User: The target is a YubB ferredoxin-like domain-containing protein from Deinococcus, possibly just one domain of it: MTNWCQNRLEVSGPTPLLGAWRAAQQGASPGQVGGRSQALSFHAQLPAPPDAPGPHRARRSSDETQRLGLLLTGHADPTPDLPLDSVSWRILHWGCSGDAAHVTLTSLPERLTLEFLTPWGPPLAWLQAVATAWPALGFELRGIEPGNELYVHVRILNGRVQHSEERAPTGQELLEWGYEPDDA

The starting design is a 68-residue minibinder: SDDELYRFIVVTKDGKIVAGGVEIEEDDSPEELERKVKEFLLSQGLSEKKAYRYAQMMVDDYIDYLNQ

Computed backbone of the complex, before any changes:
Amino acid sequence: MTNWCQNRLEVSGPTPLLGAWRAAQQGASPGQVGGRSQALSFHAQLPAPPDAPGPHRARRSSDETQRLGLLLTGHADPTPDLPLDSVSWRILHWGCSGDAAHVTLTSLPERLTLEFLTPWGPPLAWLQAVATAWPALGFELRGIEPGNELYVHVRILNGRVQHSEERAPTGQELLEWGYEPDDA
Amino acid sequence: SDDELYRFIVVTKDGKIVAGGVEIEEDDSPEELERKVKEFLLSQGLSEKKAYRYAQMMVDDYIDYLNQ
């Protein structure tokens, strides 16, 4: 059973650049029936590889297991081409195990506000990659998951983290996000 | 067949990818799997909060696989 993290992302900057950024983040979420586009898909900028059998999804003979074991147990330095199972890839590149869900976009002249859900925690790796690729935009993410006593606040300007906080939510934050204060 | 091997690949906080795994047994409950993965991630240097969160993500993905 997945605990959903609520996220609020504010993106600020010149209107034409926000428009370009918004268009670059639109896309279909992999694995959804019907392939409907949503206002934010982590896949749009950081496409996950197709689900392929990872070690936990395949039946292997003992010989195949030994060959894969040498690859997966790290007898060489990790590299970008090292095979990853799909969930590890998403954690590494997005910071969470699934694409954005239930996305809502509010647009103002020099500010976009995106609200969305992610499984278990906020997409901090995706956020850093996006902020690095779009250094002329400012990014501010707040995420809350009371089941794990998680509150995250990150602000990035010019591709550099200006503020980064991870702690339990306060009672006021729980109320502001629609939870009861003892949900933490 | 006894030839199944389940492994999780761990990414450390320093951007270094550490290949490794957790051996899954037939009678492991979801809670036992979560503990095994969490303990492995802690051993690889992840913070306690990240180890718990990533273990939940990885076990959740495995349970979804079993229900396919």
């Amino acid at each position: 059973m997945t605990n959903w993290c609520q996220n609020r992302l504010e993106v600020s900057g010149p209107t034409p650049l926000l428009g370009a950024w918004r268009a670059a983040q639109q896309g279909a979420s992999p694995g959804q029936v019907g392939g409907r586009s949503q206002a934010l898909s982590f896949h749009a900028q950081l496409p996950a590889p197709p689900d392929a059998p990872g070690p936990h999804r395949a039946r292997r003979s003992s010989d195949e297991t030994q060959r894969l074991g040498l690859l997966l147990t790290g007898h060489a330095d990790p590299t970008p081409d090292l095979p990853l199972d799909s969930v590890s890839w998403r954690i590494l590149h997005w910071g969470c195990s699934g694409d954005a869900a239930h996305v809502t976009l509010t647009s103002l002249p020099e500010r976009l506000t995106l609200e969305f859900l992610t499984p278990w925690g906020p997409p901090l790796a995706w956020l850093q990659a996006v902020a690095t690729a779009w250094p002329a935009l400012g990014f501010e993410l707040r995420g809350i998951e009371p089941g794990n006593e998680l509150y995250v606040h990150v602000r990035i300007l010019n591709g550099r983290v200006q503020h980064s906080e991870e702690r339990a939510p306060t009672g006021q934050e729980l109320l502001e996000w629609g939870y009861e204060p003892d949900d933490a | 067949s006894d030839d199944e091997l389940y492994r999780f690949i761990v990414v450390t906080k320093d951007g270094k990818i550490v290949a490794g795994g957790v051996e899954i047994e037939e009678d492991d409950s979801p809670e036992e799997l979560e503990r095994k993965v969490k303990e492995f991630l802690l051993s690889q240097g992840l913070s306690e909060k990240k180890a718990y969160r990533y273990a939940q993500m990885m076990v959740d993905d495995y349970i979804d696989y079993l229900n396919q």

Where do they meet?

Expert: Mostly along the binder's second helix. Its Met57 sits against target Ile91, Cys96, Ser97 and Trp120, while its Arg53, Gln56 and Asp60 also gather around that tryptophan. Binder Arg53 and Asp61 form salt bridges with target Glu166 and Arg90, respectively. The binder's strands reach target His56, Leu72, Leu84, Ser88 and Leu92. All structures and outcomes here come from computer prediction, not from an assay.

User: Call the best design so far the template. What does p.Met58Asn do to it?

Expert: Predicted binding is weaker. Binder Met58, in the second helix, rests against target Ile91, and a short polar amide is probably a poor partner for that hydrocarbon side chain. The variant cannot be placed reliably, so its contacts are unknown. The starting design remains the template.

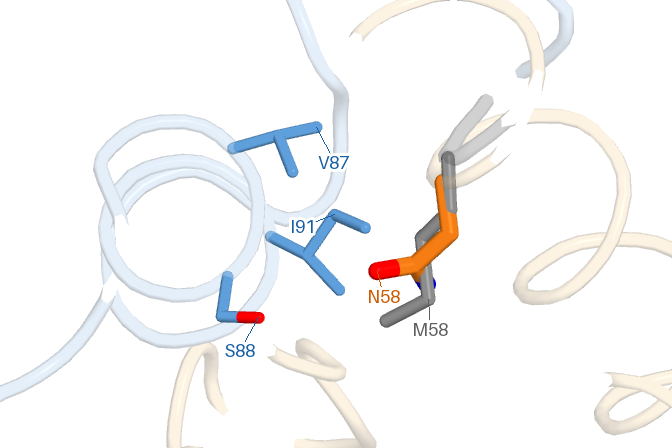
Binder p.Met58Asn overlaid on the template's pose, with the old side chain gray, the new one orange, and target Val87, Ser88 and Ile91 blue. The close-ups each come from a single predicted structure, whose polar contacts are dashed; the text counts only contacts that most of the models share.

User: What about p.Met57His with p.Gln68Tyr?

Expert: The predicted effect is negative, and neither is kept. Binder Met57 lies at the heart of the helix interface, whereas Gln68, at the binder's tail, has no lasting target contact. A rigid, polar histidine may fit methionine's site badly, but the pose is uncertain and the trial does not separate the two substitutions.

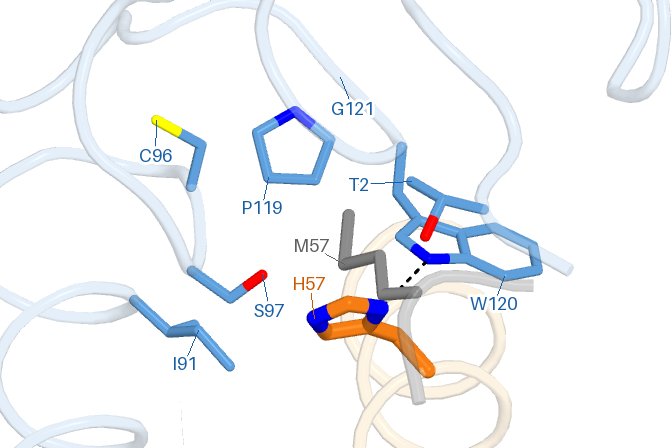
Binder p.Met57His among target Ile91, Cys96, Ser97 and Trp120.

User: And p.Arg7Leu with p.Met57Gln?

Expert: This pair is computed to be unfavorable and is dropped. Binder Arg7, on the first strand, only grazes target Pro55 and His56, while glutamine makes the well-packed binder position 57 polar. With no dependable pose and two changes at once, neither can be blamed alone.

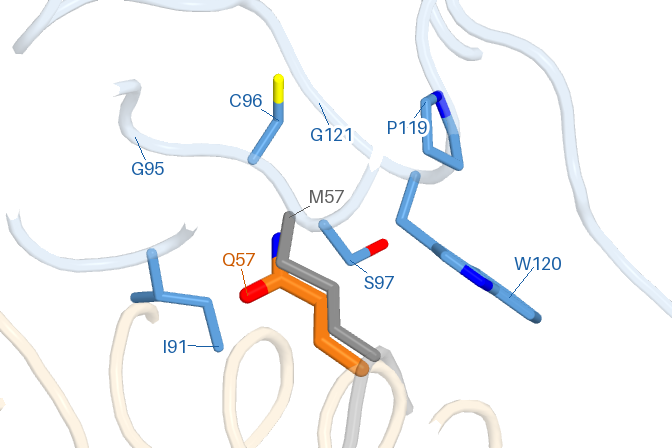
Binder p.Met57Gln overlaid on the template's pose, near target Ile91, Cys96 and Trp120.

User: How does p.Met57Ile fare alone?

Expert: The modelled interface deteriorates, and again no trustworthy pose emerges. Isoleucine is hydrophobic too, but shorter and branched near the backbone. The site between target Ile91 and Trp120 may need methionine's combination of reach, flexibility and nonpolar character. Binder Met57 stays.

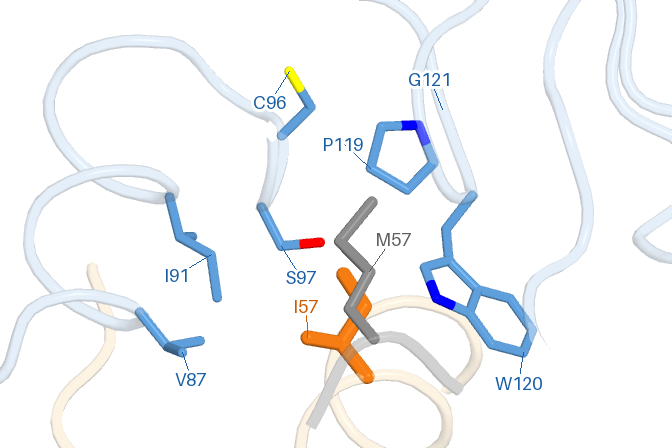
Binder p.Met57Ile beside target Ile91, Cys96, Ser97 and Trp120.

User: What happens with p.Tyr52Lys?

Expert: Predicted binding is stronger. Binder Tyr52, in the second helix, has no consistent partner, but lysine hydrogen-bonds to target Asn148, plausibly because its flexible chain can bring an amino group within reach. Binder Asp60 also gains a hydrogen bond to target Trp120. This variant becomes the template.

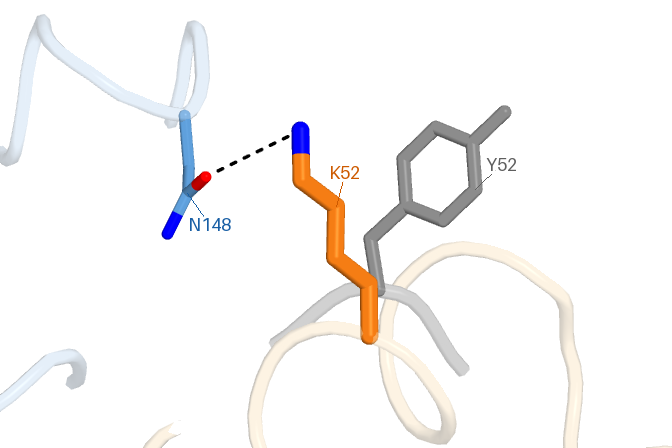
Binder p.Tyr52Lys with target Asn148.

User: What does p.Met58Asn do on this template?

Expert: Its predicted effect is negative, so methionine stays. Binder Met58 packs against target Ile91, which asparagine hardly reaches. Binder Arg7 gains contact with target His56, but binder Asp61 loses its salt bridge to target Arg90. The losses appear to outweigh the gain.

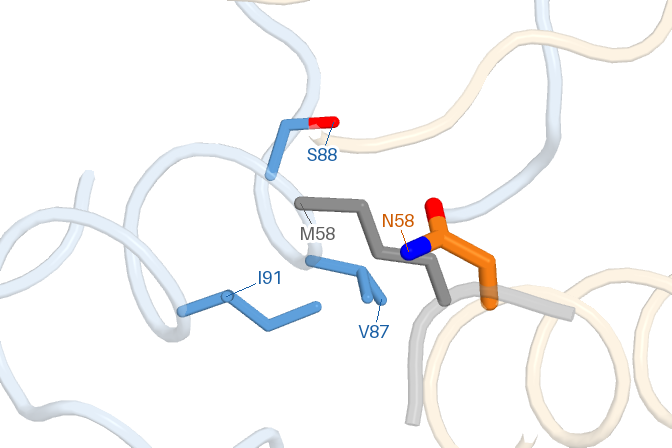
Binder p.Met58Asn near target Val87, Ser88 and Ile91.

User: And p.Ile17Val?

Expert: Predicted binding is essentially unchanged, and the template stands. Binder Ile17, on the second strand, just brushes target Leu92. The smaller valine keeps no regular contact and the pose shifts, but there seems to be little packing to lose.

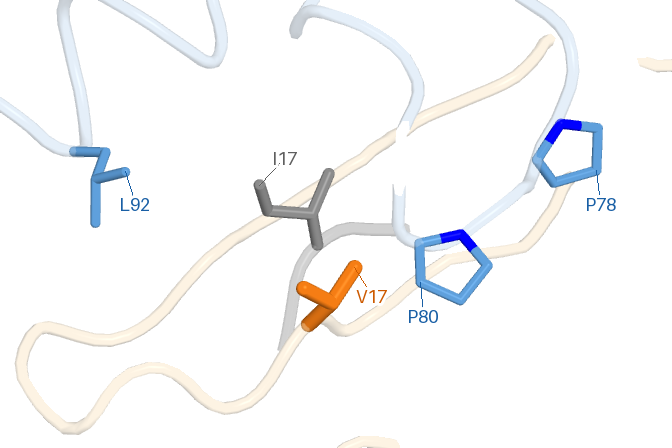
Binder p.Ile17Val with target Pro78, Pro80 and Leu92.

User: What comes of p.Gln56Phe?

Expert: The modelled interface deteriorates sharply, and the substitution is discarded. Binder Gln56 both lies against target Trp120 and hydrogen-bonds to target Asn148. A phenyl ring cannot make that bond and may crowd the site, though there is no reliable pose to confirm either explanation.

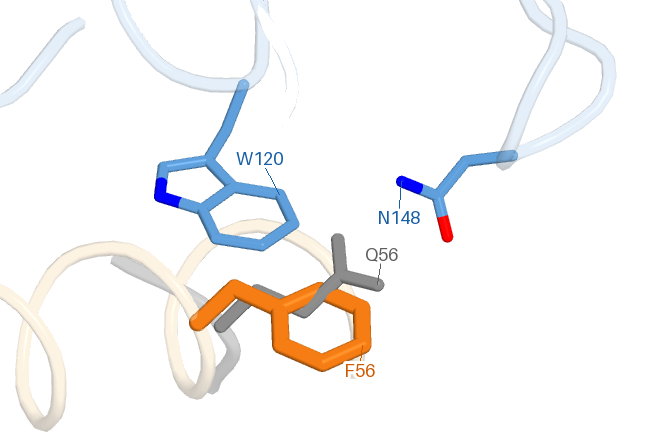
Binder p.Gln56Phe beside target Trp120 and Asn148.

User: How about p.Ile9Lys?

Expert: Predicted binding is weaker, so isoleucine remains. Binder Ile9, on the first strand, touches target Leu84 and makes a backbone hydrogen bond to target Ser88. Lysine keeps both and adds bonds to target Leu82 and Asp85. However, the binder moves: despite new backbone pairing elsewhere, its Met58 leaves target Ile91 and its Arg7 approaches target Arg67. Lost packing and charge repulsion may cost more than the extra bonds return.

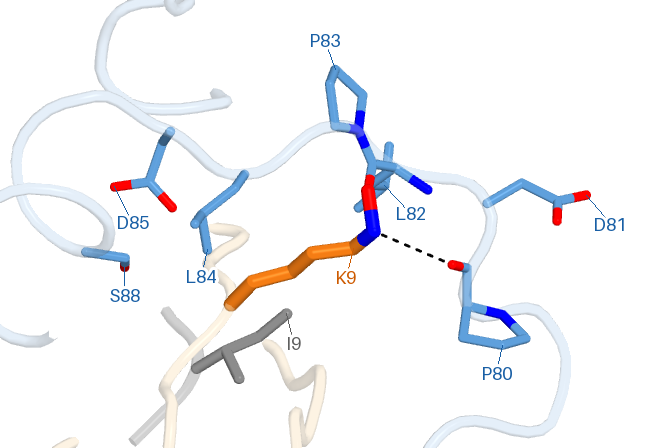
Binder p.Ile9Lys among target Leu82, Leu84, Asp85 and Ser88.

User: What do p.Arg7Leu and p.Thr12Pro do together?

Expert: Predicted binding is much stronger, and both enter the template. Before the change, binder Arg7 contacts target Leu82 and bonds to its backbone; leucine instead lies against target Pro55. Binder Thr12 has no stable partner, whereas proline meets target Leu92. The pose shifts, bringing binder Tyr6 and Phe8 onto target Leu68, and binder Val10 onto target Leu84. Broader hydrophobic packing along the first strand likely explains the gain, but the credit belongs to the pair.

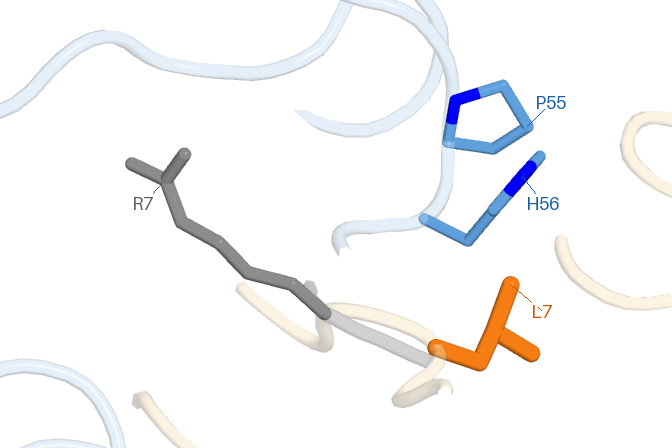
Binder p.Arg7Leu near target Pro55 and His56, with the old binder overlaid on the new pose.

User: What about p.Glu4Met?

Expert: The predicted effect is neutral, and the template keeps Glu4. This binder loop residue forms a salt bridge and a backbone hydrogen bond with target Arg59. Methionine retains only the backbone bond, and packing elsewhere on target Leu68 and Pro78 is lost. The salt bridge apparently contributes little.

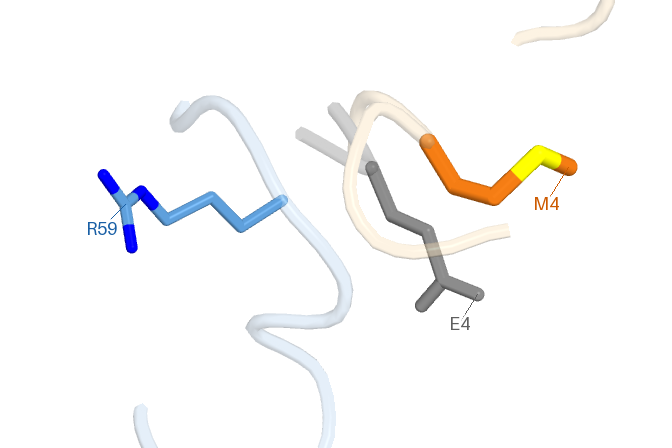
Binder p.Glu4Met with target Arg59.

User: And p.Asp60Met?

Expert: It is computed to be unfavorable and is not kept. Binder Asp60 hydrogen-bonds to target Thr2 and Trp120 and rests against the latter. Methionine trades these for contact with target Met1. The binder's opening loop gains contacts, while its Tyr6 and Ile17 lose some packing. The site probably prefers a compact hydrogen-bond acceptor.

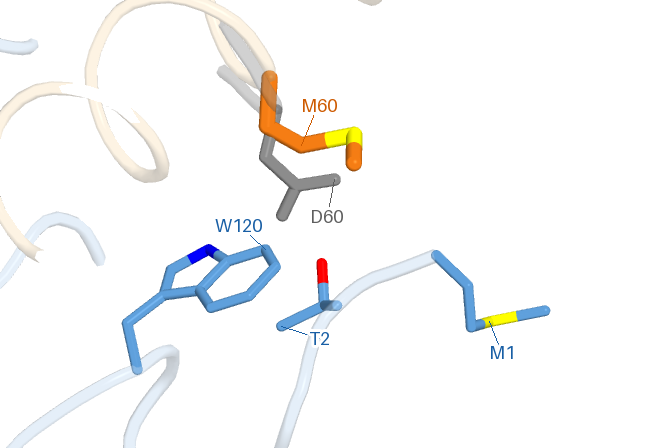
Binder p.Asp60Met beside target Met1, Thr2 and Trp120.

User: How does p.Met58Asn fare on the current template?

Expert: The modelled interface improves, and the substitution is carried forward. Here binder Met58 only skims target Ser88 and Ile91. Asparagine, in a shifted pose, hydrogen-bonds to target Arg57 and packs against it. Binder Asp3, Leu5 and Tyr6 gain contacts along target Arg59 and Arg60, though some packing on target Pro55, Leu68 and Pro78 goes. The likely difference from the earlier trials is that methionine now has little packing to give up, and the amide finds a polar partner.

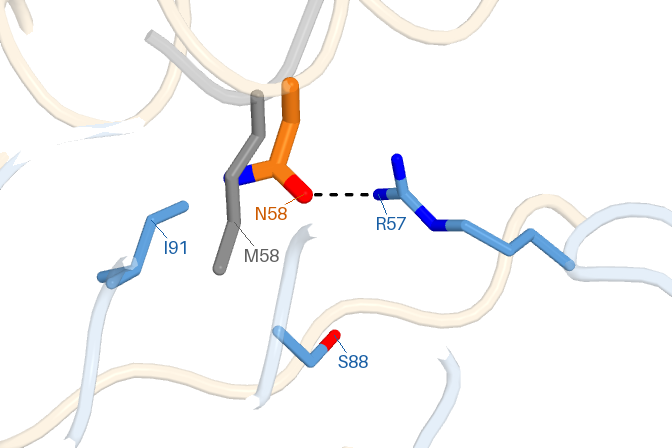
Binder p.Met58Asn with target Arg57, Ser88 and Ile91.

User: What does p.Pro12Ile do?

Expert: The predicted effect is strongly negative, so binder Pro12 stays. Both side chains lie against target Leu92, so the contacts do not explain the drop. Proline may hold the backbone in a useful shape that neither isoleucine nor the original threonine enforces.

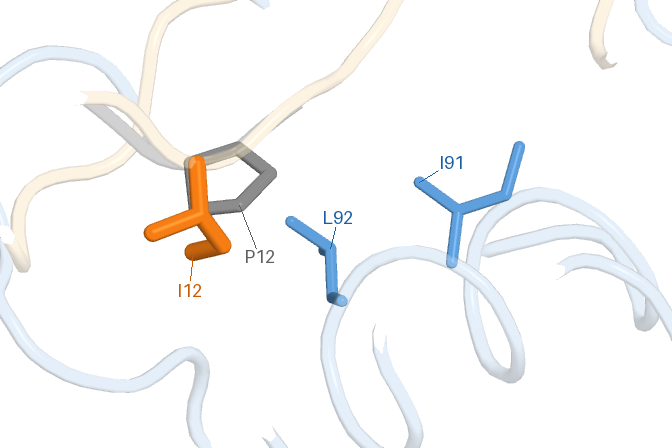
Binder p.Pro12Ile near target Ile91 and Leu92.

User: And p.Asp60Pro with p.Tyr62Asn?

Expert: Predicted binding is weaker, and the template is unchanged. Binder position 60 loses its bonds to target Thr2 and Trp120, and binder position 62 comes away from target Ala58. Contacts near the binder's amino terminus also rearrange. Proline may distort the helix as well, but the share of each substitution is unresolved.

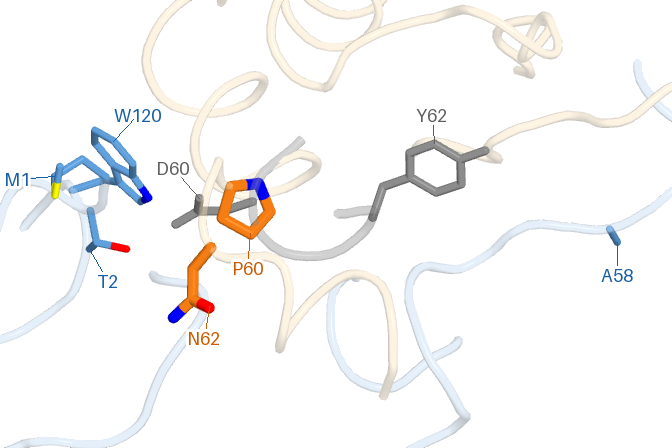
Binder p.Asp60Pro and p.Tyr62Asn with target Met1, Thr2, Ala58 and Trp120.

User: What about p.Gln56His?

Expert: The modelled interface is about as good as before, and binder Gln56 is retained. Histidine stays against target Trp120 but lacks the bond to target Asn148; binder Asp3 and Tyr65 also lose contacts. That bond therefore looks dispensable on this template, suggesting that phenylalanine's earlier penalty involves its bulk or lack of polarity.

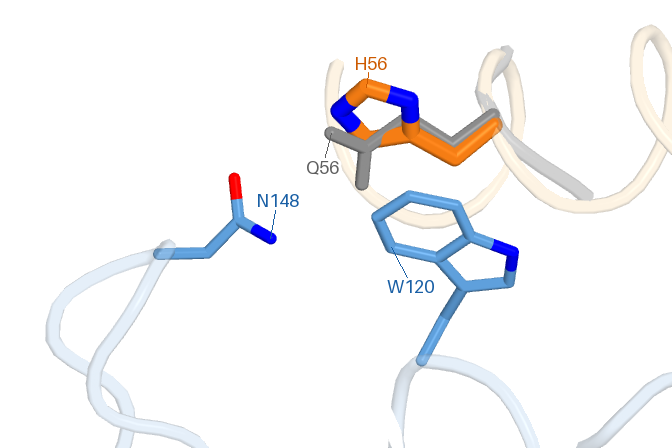
Binder p.Gln56His beside target Trp120 and Asn148.

User: Which design ranks highest overall?

Expert: The one carrying p.Arg7Leu, p.Thr12Pro, p.Tyr52Lys and p.Met58Asn. Its predicted binding is much stronger than the starting design's, and its interface is modelled with confidence.

Its sequence is: SDDELYLFIVVPKDGKIVAGGVEIEEDDSPEELERKVKEFLLSQGLSEKKAKRYAQMNVDDYIDYLNQ

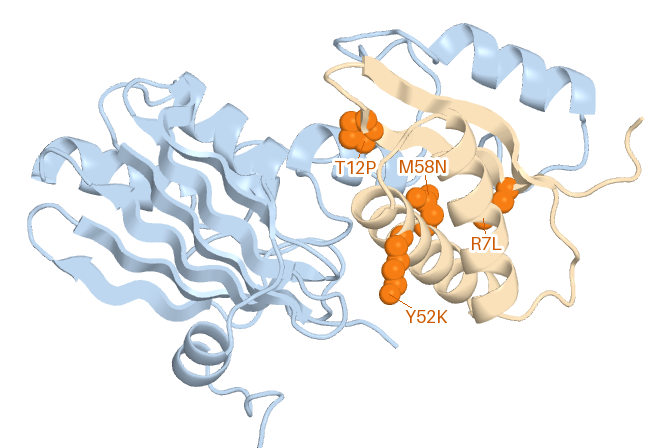
The whole final complex, with the target pale blue, the binder pale orange and side chains that differ from the start as orange spheres.

User: What does this target want from a binder?

Expert: The predictions favor a helix with a flexible, nonpolar Met57 against target Ile91 and Trp120, surrounded by polar groups. These include binder Lys52 bonding to target Asn148, binder Asp60 bonding to target Thr2 and Trp120, and glutamine or histidine at binder position 56. Binder Arg53 and Asp61 supply salt bridges, though neither is varied here. Binder Asn58 is favored only in the pose where it reaches target Arg57.

Along the strands, the predictions favor hydrophobic coverage: binder Leu7 together with Pro12, plus binder Phe8, Val10 and Ile17 over the target's leucine-rich surface, including Leu68, Leu72, Leu84 and Leu92. They disfavor replacing binder Met57, Pro12 or Asp60 with the residues tried, as well as phenylalanine at binder position 56 and lysine at position 9. Because the pose can move, a substitution's predicted value depends on the template that receives it.